The starting design was a helical minibinder of 94 residues, modelled against a phage integrase central domain-containing protein from Orbaceae. It lay with its third helix along a largely helical face of the target and its second helix alongside. Any effect on binding described here is a prediction, since structures and outcomes alike were computed rather than measured.

Target sequence: MSTFKKVATDWFKVKSSKGLIEITLKGIWNSLELHIFPYIGNSSIFKIKAKDFTKVMEPLRANGKLETIKRLCQRINEIMFML

Starting binder sequence: SSEEIKKAAEEALKLLKEAEKVVAGNPEAEEEIKELIKEGKKEFKKRMKEGGNEQSRIRAINALKFAAQLAIYLAKLANDEKKKKKKKKKKKKK

The two are predicted to dock like this:
């Protein structure tokens, strides 16, 4: 029932209410849509392991996109702490 | 059960100690990883202090374990970056 994308959607609604500008919010969501949701979005929040995310981010690591990985990890961690 | 919760919390704390150990040799990586660990500890303490039901406690412990595992991952990436800088400095050395 509670998939990663469903929880992330709730998280994004909360984040959107914090006064961030729209282009920043769009960039955050687009990064999740591009790198995470196609692979993990439908997964149960209880079944997801950190290795599932690091495996998905391996192409980013191989291409030297370390800042993108750091930002994604920050967002993913915030999402995992949602109620 | 209370025993399962205690065991899970101990596993999470063990992972946090591992992350801190991996990062200890790389001060440049420490800030970002400290932030992840700090936020995870803060949320964990908050939910454990509230004394909620078993499901709420298990969720908090699982989130803490997850945060610790991401911190270890980032620490390993930071260590790899440090090794690359050493090789570049050596190669550039002249």
């Amino acid at each position: 029932m509670s998939t990663f994308k469903k929880v992330a959607t709730d998280w994004f609604k909360v984040k959107s209410s914090k006064g961030l500008i729209e282009i920043t919010l769009k960039g955050i969501w687009n990064s999740l849509e591009l790198h995470i949701f196609p692979y993990i979005g439908n997964s149960s929040i209880f079944k997801i392991k950190a290795k599932d995310f690091t495996k998905v981010m391996e192409p980013l690591r191989a291409n030297g996109k370390l800042e993108t990985i750091k930002r994604l990890c920050q967002r993913i961690n915030e999402i995992m702490f949602m109620l | 059960s209370s025993e399962e919760i205690k065991k899970a919390a101990e596993e999470a704390l063990k992972l946090l100690k591992e992350a801190e150990k991996v990062v200890a040799g790389n001060p440049e990586a420490e800030e970002e990883i400290k932030e992840l660990i700090k936020e995870g500890k803060k949320e964990f303490k908050k939910r454990m202090k509230e004394g909620g039901n078993e499901q709420s406690r298990i969720r908090a412990i699982n989130a803490l374990k997850f945060a610790a595992q991401l911190a270890i991952y980032l620490a390993k990436l930071a260590n790899d970056e440090k090794k690359k800088k050493k090789k570049k400095k050596k190669k550039k050395k002249k």

On the third helix, the binder's Phe66 sat among the target's Lys49, Ala50, Phe53, Ile76 and Met80. Farther along, binder residues Leu70, Tyr73 and Leu74 gathered around target Cys73, and Leu77 reached target Arg61 and Ile69. From the second helix, Glu43 and Arg47 met the target's Phe81, while Glu32 formed a salt bridge with its Lys70.

The mutation Gln69Val lowered predicted affinity, and the starting design remained the incumbent. Valine rested on target Ala50 as glutamine had, but the binder's Tyr73, a turn away, lost contact with target Ile69. A short side chain that branches close to the backbone may have supported this stretch of helix less well.

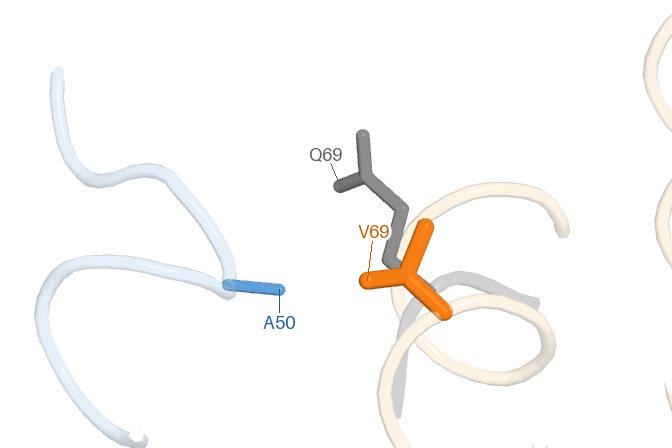
Gln69Val beside target Ala50, with the old side chain in gray, the new one in orange and the target's residues in blue. Each close-up shows one of several predicted models, with close polar atoms joined by dashes; only those that persist from model to model count as bonds in the text.

With Arg47Lys, predicted affinity rose, and this mutant became the incumbent. Arginine had hydrogen-bonded to the backbone of target Phe81. Lysine kept that bond, added one to the backbone of Leu83 and also lay against Phe81. The binder's Ala63 gained contact with target Met80, though its Leu36 left target Asn77. The slimmer lysine probably fitted the end of the target chain more closely while still donating hydrogen bonds.

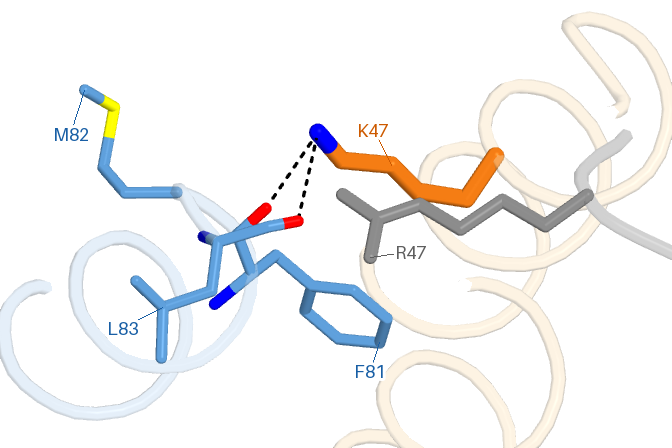
Arg47Lys with target Phe81, Met82 and Leu83.

Phe66Pro brought a steep fall in predicted affinity. Where the ring had been enclosed by target side chains, proline only grazed Ile48, Ala50 and Met80. The binder's Ala63 and Leu70 also lost contacts, and new ones from Leu36 and Ala67 did not compensate. Proline lacks the amide hydrogen that a helix needs, so it probably distorted the main binding helix as well as leaving the pocket underfilled.

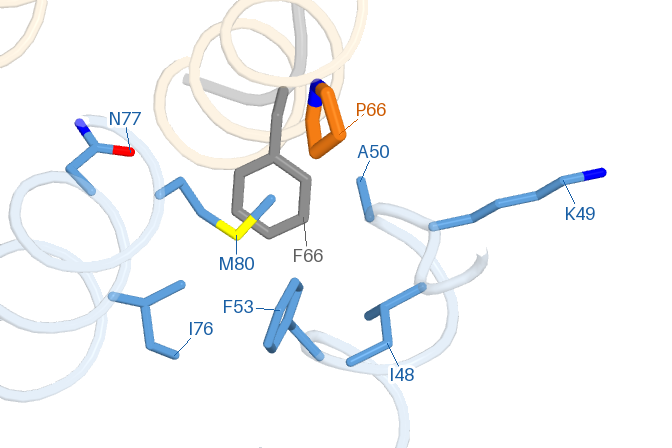
Phe66Pro among target Ile48, Lys49, Ala50, Phe53, Ile76, Asn77 and Met80.

Predicted affinity was essentially unchanged by Glu43Asp, which was not kept. The shorter acid still lay against target Phe81, although the binder's Lys47 lost its hydrogen bond to that residue's backbone. Side-chain length seemed to matter little here.

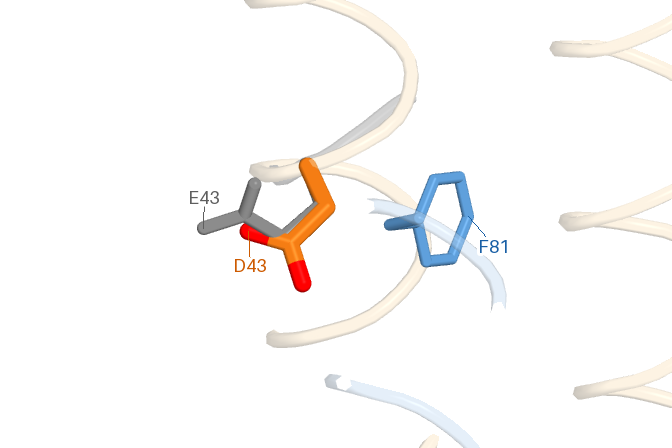
Glu43Asp next to target Phe81.

Arg59Lys + Leu70Asn reduced predicted affinity. Lysine preserved the arginine's contact with target Phe46. Asparagine gave up the leucine's packing against target Cys73 and Ile76 and instead hydrogen-bonded to Asn77. Trading nonpolar contact for a polar group that must shed water is the likelier cost, but the mutations were not tested separately.

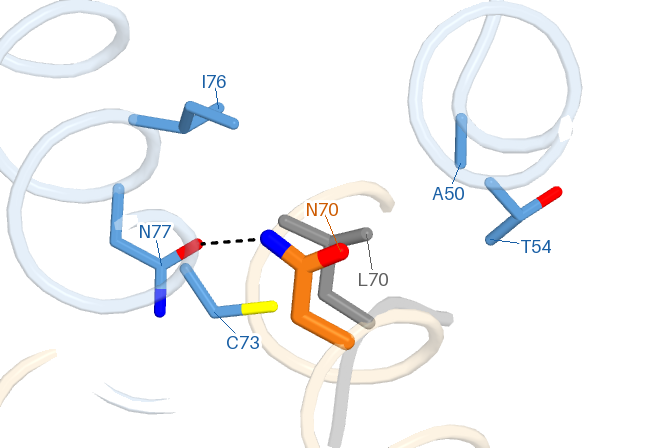
Leu70Asn with target Ala50, Thr54, Cys73, Ile76 and Asn77.

For Ala63Phe + Gln69Trp, predicted affinity fell sharply. The complex could no longer be modelled with confidence, so the new contacts were unknown. In the incumbent, Ala63 had sat against target Met80 and Phe81, and Gln69 against target Ala50. Either large ring might have held the helix away from the surface.

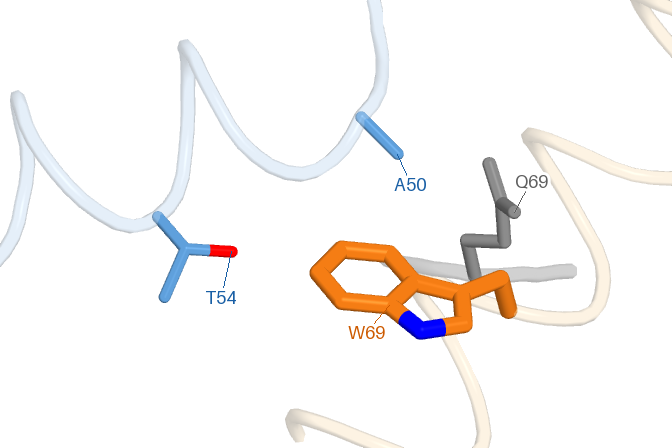
Gln69Trp near target Ala50 and Thr54.

The pair Leu64Lys + Phe66Lys caused a large drop in predicted affinity and yielded no reliable binding arrangement. Leu64 had only brushed target Phe81, whereas Phe66 had filled the pocket by target Phe53 and Met80. A charge in that mostly nonpolar pocket, close to the target's own Lys49, would be expensive, though the change at binder position 64 may have contributed as well.

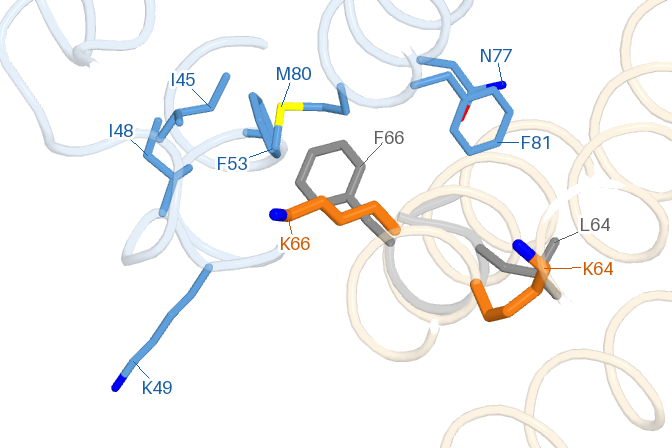
Leu64Lys + Phe66Lys with target Ile45, Ile48, Lys49, Phe53, Asn77, Met80 and Phe81.

Predicted affinity declined with Phe44Met + Lys84Met. The binder's Phe44 had leaned on target Phe81, which methionine scarcely reached, and its position 84 made no lasting target contact with either side chain. Binder Ala63 also slipped off target Met80, while Leu77 picked up target Leu66. The loss of contact between aromatic rings is a plausible cause, although the pair does not isolate it.

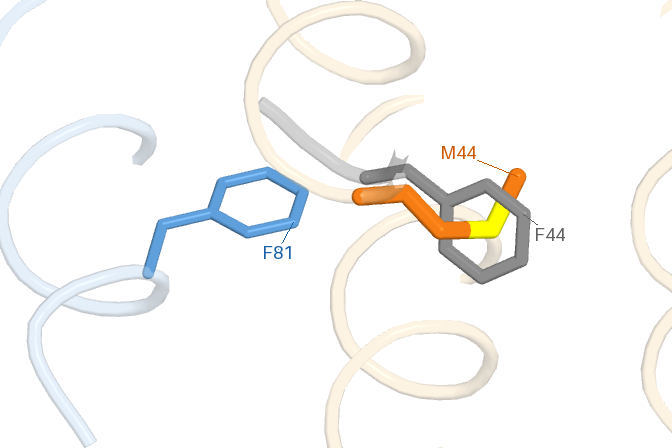
Phe44Met beside target Phe81.

Phe66Ile raised predicted affinity and joined Lys47 in a new incumbent. Isoleucine retained the contacts with target Lys49, Ala50, Phe53 and Met80, and exchanged Ile76 for Ile48. Elsewhere, the binder's Glu30 formed a salt bridge with target Lys70, its Gln55 met target Phe46, and its Lys47 now rested on target Leu83 instead of hydrogen-bonding to it. The pocket evidently did not need a ring, and a more compact hydrophobic group may have let the whole binder settle better.

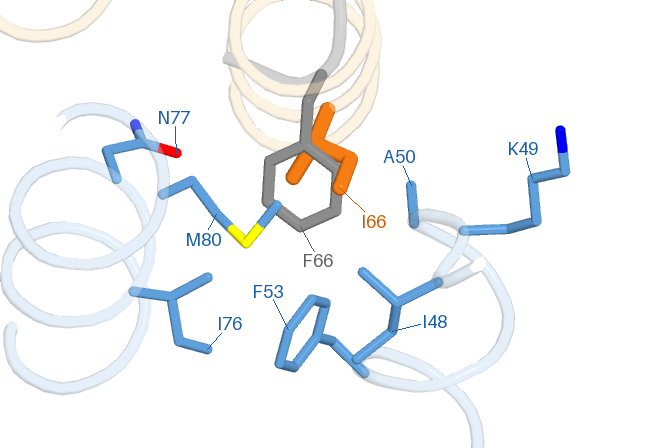
Phe66Ile among target Ile48, Lys49, Ala50, Phe53, Ile76, Asn77 and Met80.

Leu74Ile lowered predicted affinity. Both isomers touched target Lys70 and Cys73, and the mutant even added contacts from binder Leu36 to target Asn77 and from binder Tyr73 to target Ile69. The contacts do not explain the fall; leucine's greater preference for a helix is one possibility.

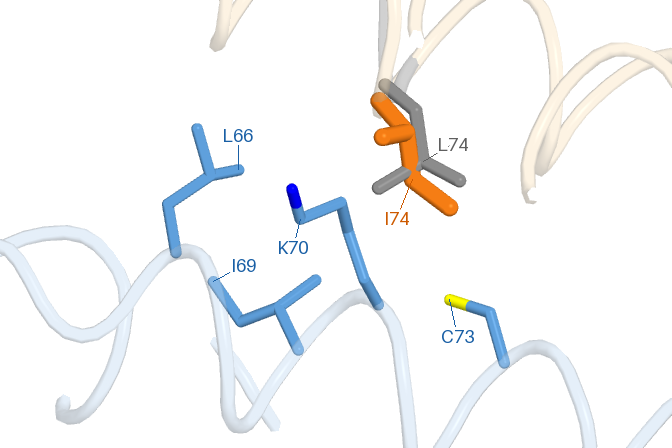
Leu74Ile with target Leu66, Ile69, Lys70 and Cys73.

Under Ala63Tyr + Leu70Ile, predicted affinity dropped a long way. Tyrosine kept the alanine's contacts with target Met80 and Phe81 and extended to Leu83, while isoleucine held target Cys73 but lost Ile76. The binder's Tyr73 and Lys47 gained hydrogen bonds, yet its Glu30, Phe44 and Gln55 all lost their partners. This rearrangement suggests that a ring at position 63 shifted the binder, in keeping with the earlier phenylalanine, but neither ring was tried alone.

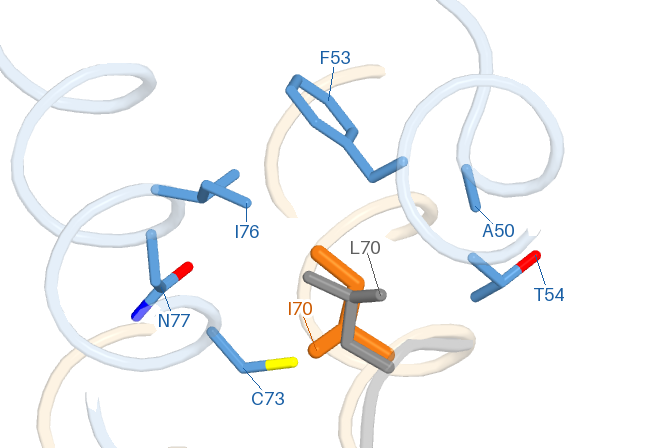
Leu70Ile with target Ala50, Phe53, Thr54, Cys73, Ile76 and Asn77.

Leu36Ser + Lys47Trp led to lower predicted affinity. Leucine had been lying against target Gln74, and the small serine managed only a glancing contact with Asn77. Tryptophan covered target Phe81 as well as Leu83, but the binder's Phe44 lost its place on Phe81. The cost could have come from thinner packing at position 36, crowding at position 47, or both.

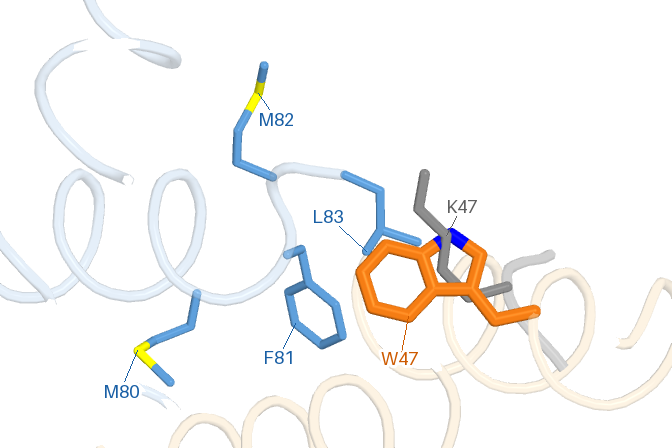
Lys47Trp with target Met80, Phe81, Met82 and Leu83.

On its own, Leu64His cut predicted affinity severely. Histidine, like leucine, hardly touched target Phe81. The losses lay farther off: binder Glu30 parted from target Lys70, and binder Leu36 from target Gln74. Leu64 may therefore have served mainly within the binder, holding the second helix in register with the third.

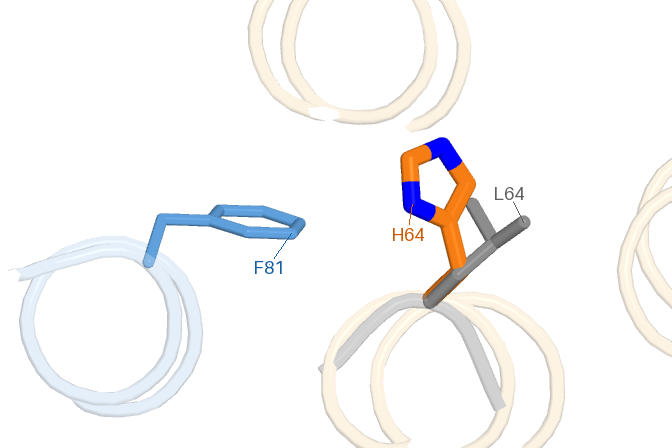
Leu64His near target Phe81.

A large fall in predicted affinity followed Phe44Val + Gln69Lys. Valine no longer held the contact with target Phe81, while lysine stayed on target Ala50. The binder's Ala67 gained Phe81, but its Glu30 salt bridge and Leu36 contact disappeared. Removing the ring may have loosened the second helix, and the added positive charge may have been unwelcome near target Lys49; their shares cannot be separated.

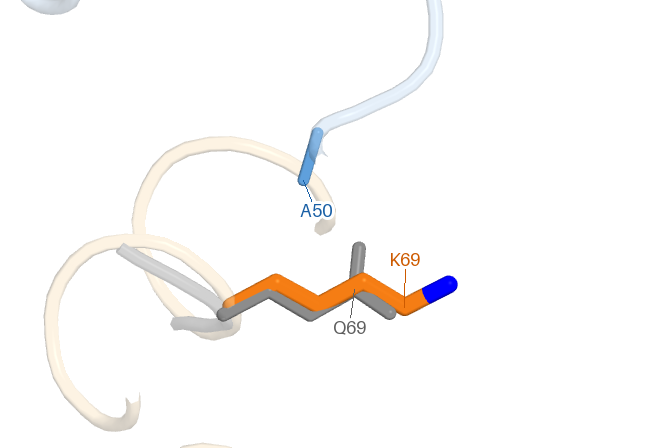
Gln69Lys beside target Ala50.

Asn62Arg left predicted affinity about where it was, and the incumbent stood. Asparagine had hydrogen-bonded to the backbone of target Ile45 and Ile48. Arginine did the same and also engaged Phe46, through both its backbone and packing. However, the binder's Gln55 lost Phe46 and its Glu30 lost target Lys70, so gains and losses appeared to cancel.

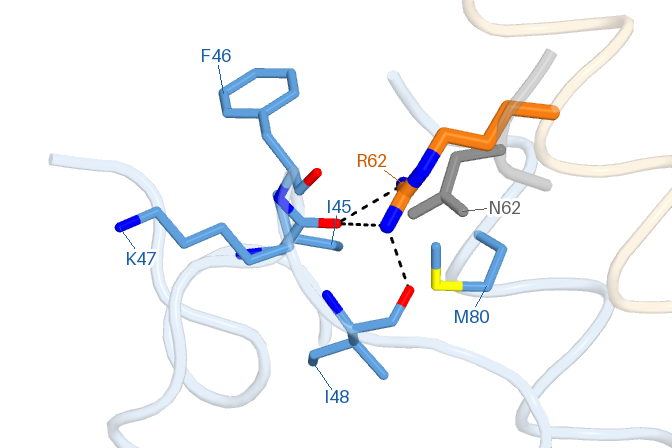
Asn62Arg along target Ile45, Phe46, Lys47, Ile48 and Met80.

With Leu77Ile, predicted affinity held steady, and the mutation was not carried forward. Either side chain fitted against target Arg61, Leu66 and Ile69, suggesting that this patch accepted both aliphatic shapes. New contacts nearby, including a salt bridge from binder Asp80 to target Arg61, brought no clear benefit.

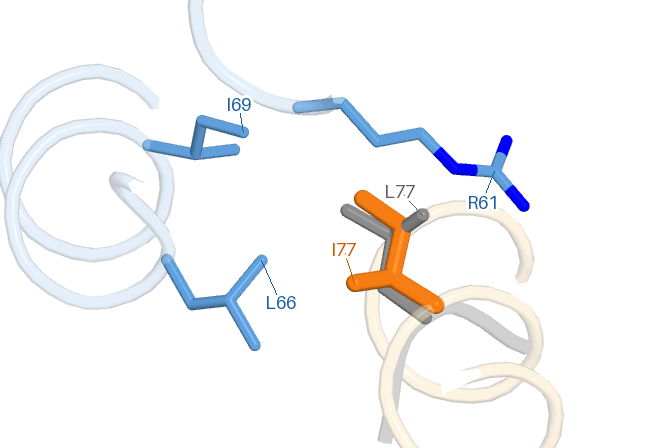
Leu77Ile with target Arg61, Leu66 and Ile69.

Leu64Phe sent predicted affinity sharply down. Phenylalanine remained at the fringe of target Phe81, while the binder's Phe44 lost that residue and its Glu30 lost target Lys70. Since a nonpolar ring fared as poorly as histidine, hydrophobicity alone was not enough. The binder's own packing probably depended on leucine's shape.

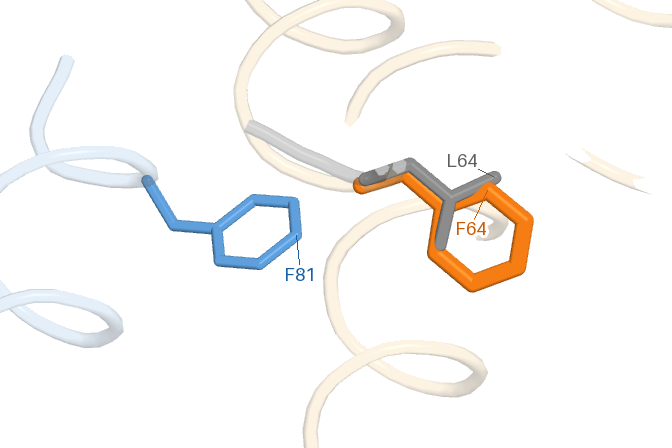
Leu64Phe near target Phe81.

Predicted affinity rose with Glu30Asp + Asp80Glu, and both mutations entered the incumbent. In the binder's loop, Asp30 kept the salt bridge to target Lys70, despite sitting near the like-charged Glu67. On the third helix, Glu80 formed a salt bridge with target Arg61, where aspartate had made no consistent contact. Binder Leu36 and Leu74 also gained packing, against target Cys73 and Ile69 respectively. Glutamate's longer reach is an attractive explanation, but the credit belongs to the pair.

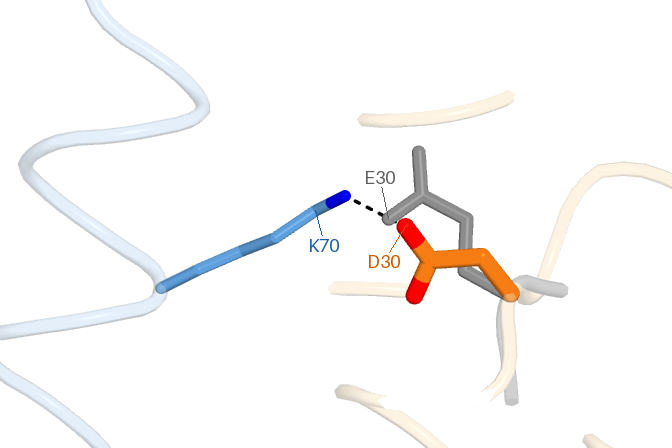
Glu30Asp beside target Lys70.

Glu43Arg + Phe44Tyr made no appreciable difference to predicted affinity and was not adopted. Both new side chains lay against target Phe81 as the old ones had, and the binder's Glu81 lost contact with target Leu66. Tolerance of the charge reversal suggests that position 43 worked through the carbon portion of its side chain, while tyrosine preserved the ring at position 44.

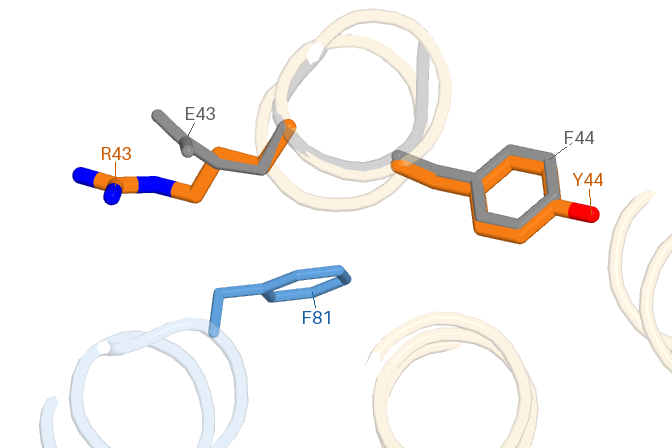
Glu43Arg + Phe44Tyr against target Phe81.

The best design overall was therefore Glu30Asp + Arg47Lys + Phe66Ile + Asp80Glu. Its predicted affinity was far above that of the start, and its interface was modelled with confidence.

Final binder sequence: SSEEIKKAAEEALKLLKEAEKVVAGNPEADEEIKELIKEGKKEFKKKMKEGGNEQSRIRAINALKIAAQLAIYLAKLANEEKKKKKKKKKKKKK

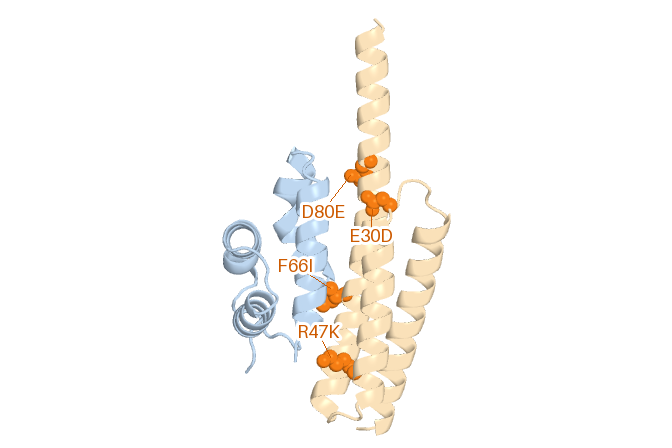
The whole final complex, with the target in pale blue, the binder in pale orange and the side chains that differ from the start as orange spheres.

For this target, the predictions favor an intact helix with a closely fitted nonpolar face. Binder position 66 does best with isoleucine in the pocket bounded by target Ile48, Lys49, Ala50, Phe53 and Met80. Leucines at binder positions 36, 70 and 74 cover the area around target Cys73, and leucine or isoleucine at 77 suits the patch by target Leu66 and Ile69. Around target Met80, Phe81 and Leu83, the preferred binder has lysine at 47 and, judging from paired mutations, a small residue at 63 and an aromatic ring at 44, while 43 is permissive.

At the margins, the predictions favor acids at binder positions 30 and 32 facing target Lys70, glutamate at 80 facing target Arg61, and a hydrogen-bond donor at 62 for the backbone of the target's loop. Gln69 is best retained, as is Leu64, even though it hardly meets the target. The changes to avoid are proline at 66, rings at 64 and isoleucine at 74, and, on the less direct evidence of pairs, a charge at 66, bulk at 63 or a polar residue at 70.